# Side-chain changes in a minibinder against MsrB

The target is peptide methionine sulfoxide reductase MsrB from Gammaproteobacteria.

Target sequence: MSKEGWKGPLSAAAEAVTQQGATERPFTGEYLHEDRPGVYHCVVCGQALFMSETKFDAGCGWPSFFEAVSSGAVRYLKDTSHGMIRTEIRCGNCDAHLGHVFDDGPAPTGQRYCLNSVALSFEPLS

Starting binder sequence: RRVIAQEQLEDFTLVYKYDDGTVETQPASEYYSKRKNSLPYAKKEGVRFAKLDKKTKKVLAYDENGNIIDTLTVDEFFDKYMGKEKDKFIGP

Structure prediction before any mutation:
């Protein structure tokens, strides 16, 4: 039974990522080259997570942002999977898995929020 | 101050505009060099980062000096630079 998201049933990929912690294949995501001004929302609950002006190409194959819209937009958890120590990020409202954040990002924050496209829903500005 | 607009150049240089009207430029060398592992799914040495070319849909693989050392389809990039199937699921 598919999980309901912000704009209708989640795709199988979005459900696997947000509910099961699966990962999107690099270079395949819908928003990798999304350059329009707008807002990236949680695909599950619709909470605003990232603004387009903080988006950049990190050279890693997934959409990346240097800042979330607010301090409570995302939740942070330690992740020791795959023999690595990473910081998982989840939606601060509905706990959907989004991706990870790293301290190797650009100014002004030094942060790199690295996201699965299928965990996001883009709303362009009119 | 807050970033209200950004542009990223072909060489990954970031250009920011802030709400106070100031503009800041950050070359890729200032932030990409800090990365311990830019491509956690890649097995072969020499590739430091990679970019999907919007027009050709090819992956451009770069070394640490910013030189393009390979140009491949997405599937070819995965075949050449990814490890076993479990490594393909090491996500962002």
């Amino acid at each position: 039974m598919s999980k309901e998201g912000w704009k209708g049933p989640l795709s199988a990929a979005a459900e696997a990522v947000t509910q099961q912690g699966a990962t999107e294949r690099p270079f395949t995501g819908e928003y990798l080259h999304e350059d329009r001004p707008g807002v990236y929302h949680c695909v599950v609950c619709g909470q605003a997570l990232f603004m387009s002006e903080t988006k950049f190409d990190a050279g890693c194959g997934w959409p990346s942002f240097f800042e979330a819209v607010s301090s409570g937009a995302v939740r942070y958890l330690k992740d020791t999977s795959h023999g690595m120590i990473r910081t998982e990020i989840r939606c601060g409202n509905c706990d959907a898995h989004l991706g990870h954040v790293f301290d190797d990002g650009p100014a002004p924050t030094g942060q790199r929020y690295c996201l699965n496209s299928v965990a996001l829903s883009f709303e362009p500005l009119s | 101050r807050r970033v209200i607009a950004q542009e990223q150049l072909e060489d990954f240089t970031l250009v920011y505009k802030y709400d106070d009207g100031t503009v800041e430029t950050q070359p890729a060398s200032e932030y990409y060099s800090k990365r311990k592992n830019s491509l956690p799914y890649a097995k072969k040495e020499g590739v430091r980062f990679a970019k999907l070319d919007k027009k050709t849909k090819k992956v451009l693989a770069y070394d640490e000096n910013g030189n393009i050392i390979d140009t491949l389809t997405v599937d070819e990039f995965f075949d050449k630079y990814m490890g076993k199937e479990k490594d393909k699921f090491i996500g962002p």

All structures and effects on binding described here are computed, and none has been tested experimentally.

## The binder's first strand and outer contacts

The first trial makes Q6→F, Y16→F and K54→E in the starting binder, which serves as the reference. All told, this variant is predicted to bind more weakly. On strands 1 and 2, both phenylalanines lie against target F66, but the hydrogen bonds of Q6 and Y16 to the backbone of target K55 and A107 disappear. Loop residue 54 forms a hydrogen bond to target H33 while losing its salt bridge to target D35. The lost polar contacts may outweigh the gains, though no single change can be blamed.

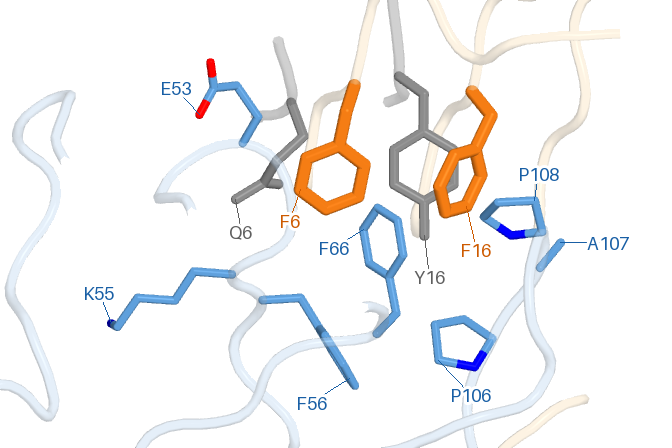
Binder Y16→F and Q6→F near target K55, F56, F66 and A107, with old side chains gray, new ones orange and target residues blue. The close-ups each come from a single predicted structure, whose polar contacts are dashed; the text follows the consensus of the predictions, so the two can differ.

Where Q6→K and Y32→F are made together, predicted affinity climbs. K6 keeps the hydrogen bond to the backbone of target K55 and remains beside target E53, whose charge may suit it. In helix 1, F32 still touches target A58 but lacks the tyrosine's hydrogen bonds to the target backbone from D57 to G59, so these appear dispensable. The pair becomes the reference, with its individual contributions unresolved.

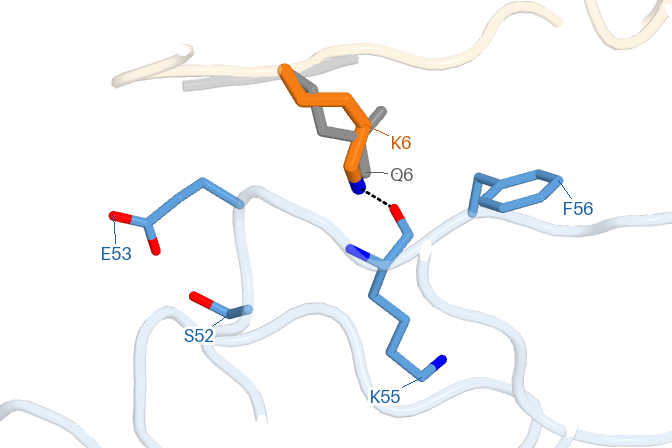
Binder Q6→K beside target S52, E53, K55 and F56.

After F32→I, K54→Q and I90→L, modeled binding is on par with that of the reference, which is retained. I32 preserves the contact with target A58, while Q54 stays against target H33 without the salt bridge to D35. In the C-terminal loop, L90 keeps target M84 and adds H82, but loses a backbone hydrogen bond to R86. Small gains and losses may cancel.

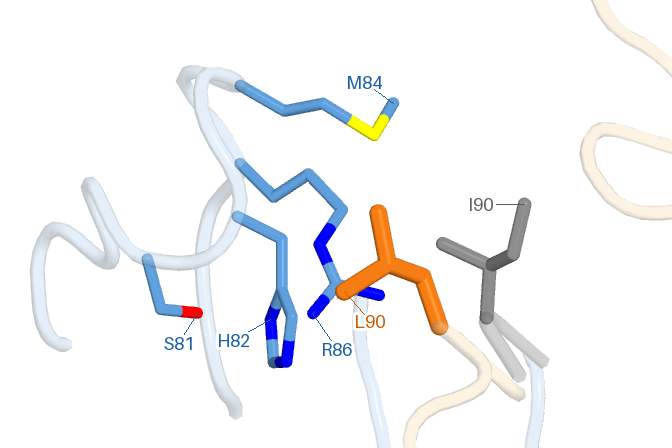
Binder I90→L near target H82, M84 and R86.

## Around target F27 and P26

The next trial makes L52→N on strand 4, and here the change lowers predicted binding. The leucine rests against target F27, L32 and H33, with its backbone hydrogen-bonded to H33. Asparagine loses both that bond and the L32 contact, suggesting that a polar amide is a poor match for this largely nonpolar patch. L52 stays.

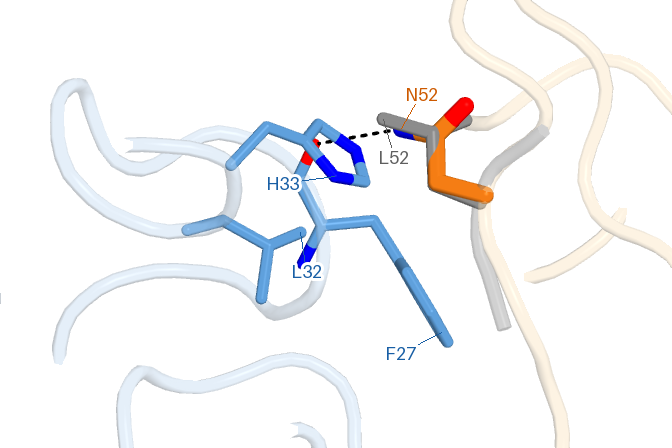
Binder L52→N against target F27, L32 and H33.

Introducing F89→L in the C-terminal loop is expected to raise binding. The phenylalanine touches target T23, P26 and W62, whereas leucine exchanges W62 for R25. Binder Y41, F78 and I90 also gain contacts with target C60, P26 and H82, respectively. The smaller side chain may let its surroundings settle closer to the target, and L89 joins the reference.

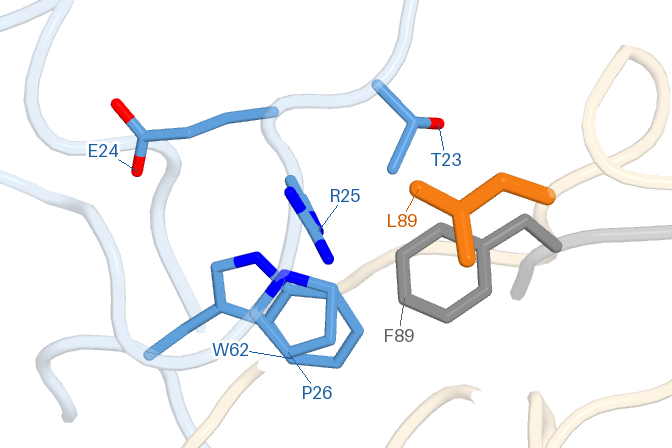
Binder F89→L among target T23, R25, P26 and W62.

## The target's D104 loop and the K55 to D57 stretch

With K34→W at the end of helix 1, the variant is computed to bind more weakly and is set aside. Lysine lies beside target D104 and donates a hydrogen bond to the backbone of G105. Tryptophan touches both but loses the bond, and neighboring binder R35 loses its salt bridge to D104. A bulky neutral ring seems to disturb a polar arrangement that suits positive side chains.

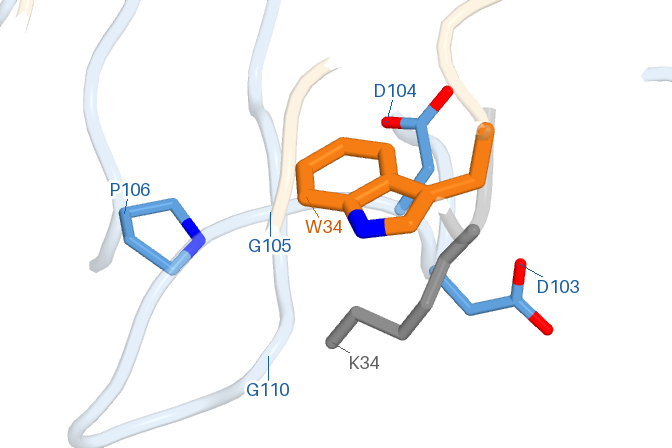
Binder K34→W beside target D104, G105 and P106.

Where K6→Y, E24→W and D75→E are combined, predicted affinity slips. Y6 turns toward target F56 and F66, giving up E53 and the hydrogen bond to K55. On strand 3, W24 firms up a marginal contact with target A107, and in helix 2, E75 forms a salt bridge with target R25. These additions evidently fail to rescue the combination, and the reference stands.

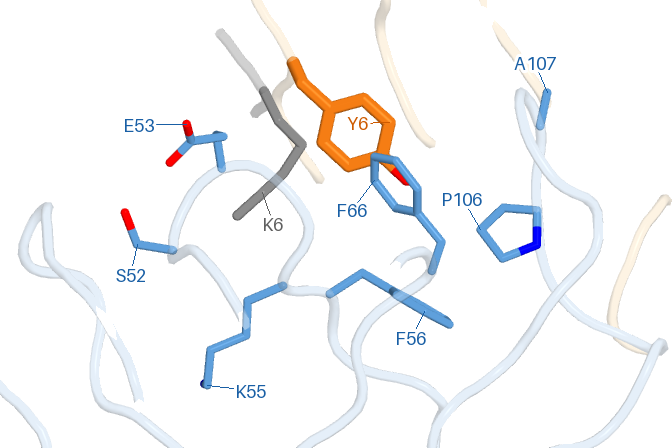
Binder K6→Y near target E53, K55, F56 and F66.

Modeled binding after Q8→S, on strand 1, is worse than that of the reference. Serine still forms a hydrogen bond to the backbone of target D57, but no longer lies along that residue as glutamine does. The longer side chain probably contributes through its surface as well as its polar tip, and Q8 is kept.

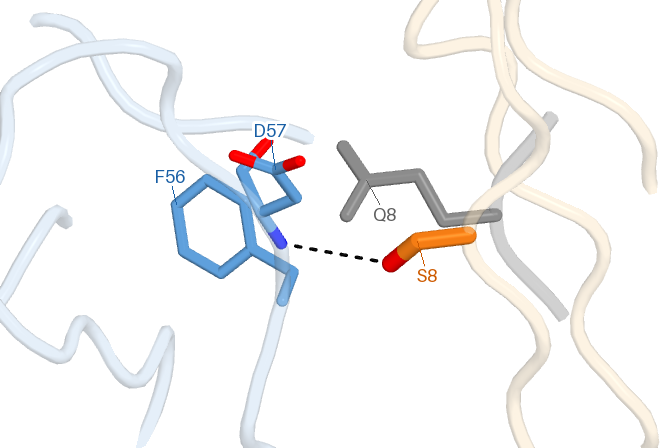
Binder Q8→S next to target F56 and D57.

The next trial combines Q8→H, F12→Q and F77→W, which here lower predicted binding sharply. In the reference, Q8 and strand 2 residue F12 both meet target D57, F12 also covers target G59, and F77 in helix 2 touches target F27. The variant cannot be placed reliably on the target, so its contacts offer no explanation, and it is dropped.

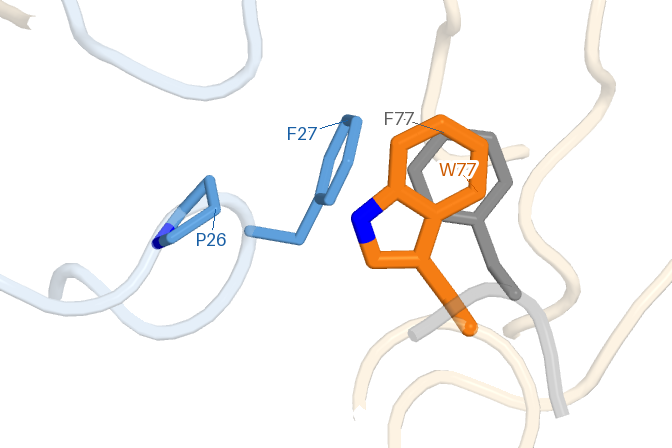
Binder F77→W near target P26 and F27.

## The target's H33 edge and G59 loop

Introducing K54→M is predicted to lower binding. Methionine keeps the contact with target H33 but cannot pair with target D35, and the salt bridge between binder R35 and target D104 also disappears. Charge at position 54 probably helps, although the earlier neutral result with Q54 suggests that its loss can be tolerated in some combinations. K54 remains.

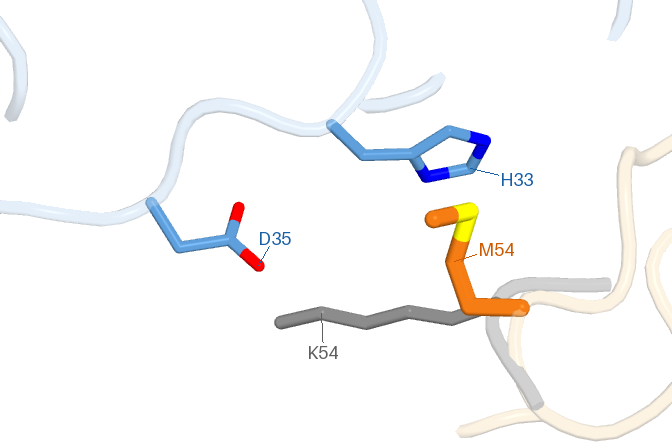
Binder K54→M beside target H33 and D35.

The A50→S variant, altered on strand 4, is computed to bind far more weakly and is discarded. Both residues touch target F27 and share a backbone hydrogen bond with target G59, so the contacts do not explain the drop. One possibility is the cost of burying a hydroxyl beside an aromatic ring.

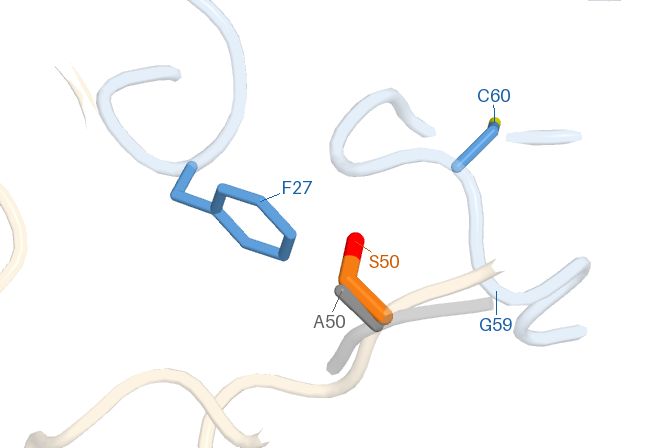
Binder A50→S near target F27, G59 and C60.

Where E10→D and A50→V are made, predicted affinity falls steeply. Loop position 10 has no lasting target contact in either form. Valine preserves the alanine's interactions and adds target C60, while binder Y41 loses contact with target P26 and C60. This trial cannot separate an effect of valine from an indirect effect of D10, and the reference is unchanged.

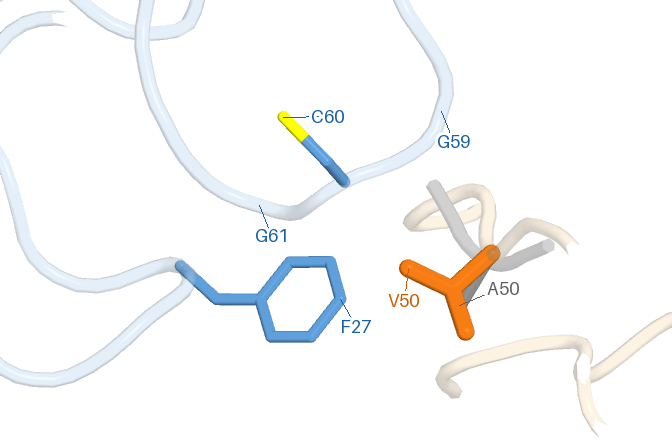
Binder A50→V with target F27, G59, C60 and G61.

After Q26→I, A50→V and D75→A, modeled binding is better than that of the reference. Valine again adds target C60, this time without any loss at binder Y41, and binder F78 gains target F27. On strand 3, I26 only grazes target P106 and A107, giving up glutamine's hydrogen bond to the A107 backbone. A75 abandons a faint contact with target R25. Closer nonpolar packing may contribute, but the opposite results with V50 show that its accompanying changes matter. All three enter the reference.

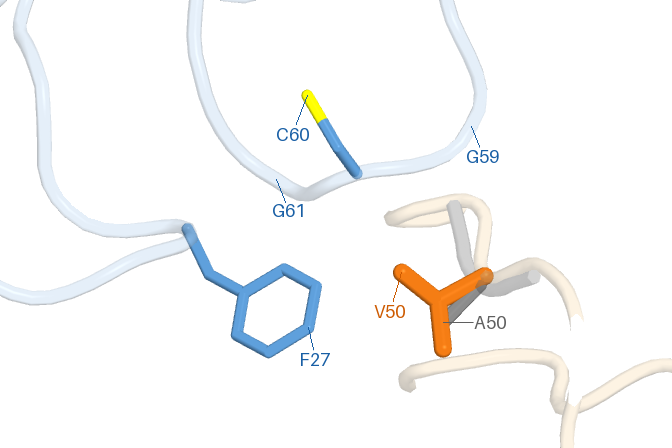
Binder A50→V amid target F27 and the G59 to G61 loop.

## The target's E53 region and the D104 to A107 loop

The next trial makes K6→Y alone, and here predicted binding drops greatly. Tyrosine forms hydrogen bonds to the backbone of target S52 and K55 and touches E53 and T54. However, binder V3 loses target F66, L14 loses target F56, and K34 loses its bond to target G105. The ring may dislodge other parts of the interface, consistent with the poorer predictions for every aromatic variant at this position. K6 stays.

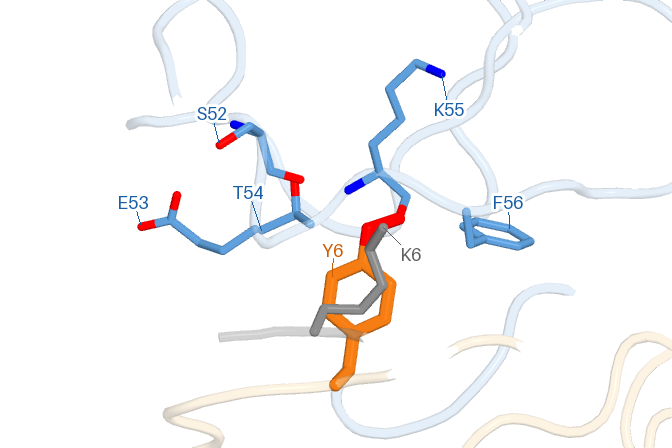
Binder K6→Y along target S52 to F56.

Introducing I26→K is expected to lower binding considerably. Lysine makes firmer contact with target A107 than isoleucine does, but no longer brushes P106. These small differences hardly account for the result; placing an unpaired charge beside nonpolar residues may be costly. I26 is retained.

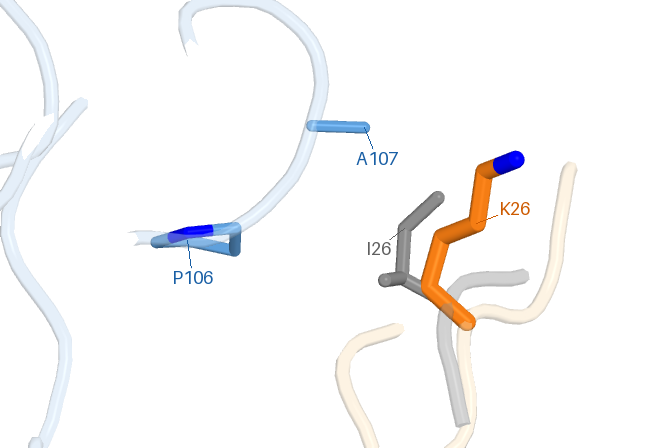
Binder I26→K beside target P106 and A107.

All told, the variant with K34→F and R35→G is predicted to bind far more weakly. Neither new residue holds a steady target contact. The lysine's bond to target G105 is gone, as are the loop arginine's salt bridge to target D104, its hydrogen bond to the A58 backbone and its contact with R112. Removing this polar network plausibly explains the loss, although the changes are not separated, and neither is kept.

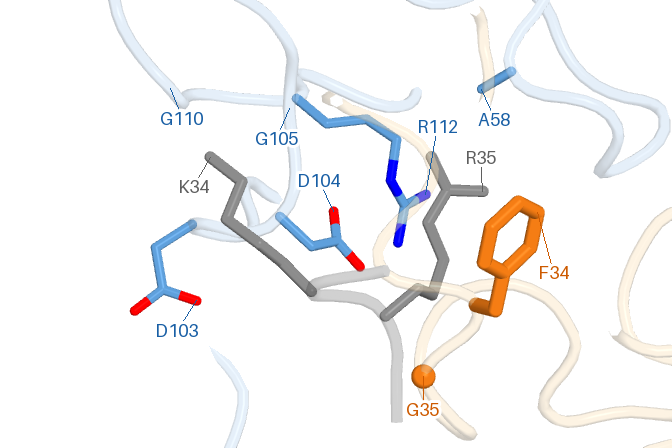
Binder R35→G and K34→F near target A58, D104, G105 and R112.

## What the target favors

The best design carries Q6→K, Q26→I, Y32→F, A50→V, D75→A and F89→L, and is predicted to bind far better than the start, with a confidently modeled interface.

Final binder sequence: RRVIAKEQLEDFTLVYKYDDGTVETIPASEYFSKRKNSLPYAKKEGVRFVKLDKKTKKVLAYDENGNIIDTLTVAEFFDKYMGKEKDKLIGP

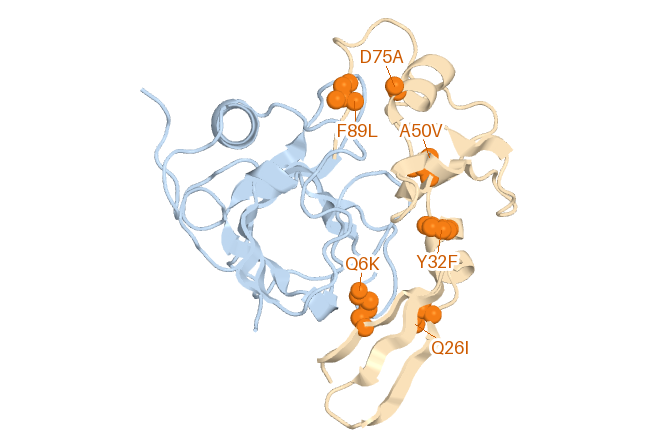
The final complex, with the target pale blue, the binder pale orange and side chains that differ from the start as orange spheres.

The predictions favor nonpolar cover around target F27, supplied by binder V50, L52, V59, V74, F77 and F78, with leucine preferred to phenylalanine at position 89 beside target P26. Binder L14, Y16 and Y31 cover the patch formed by target F56, F66 and P106 to P108, while Y41 and P92 meet target W62. Most of these are supported by modeled contacts rather than isolated changes, and V50 is favored only in combination.

Near the target's acidic residues, the predictions favor long polar or positive binder side chains: K6 by E53, Q8 along D57, K34 and R35 by D104, and K54 by D35. They argue against aromatic rings at binder positions 6 and 34, serine at 8 or 50, asparagine at 52, methionine at 54 and lysine at 26. An added local contact is a poor guide when established contacts elsewhere are lost.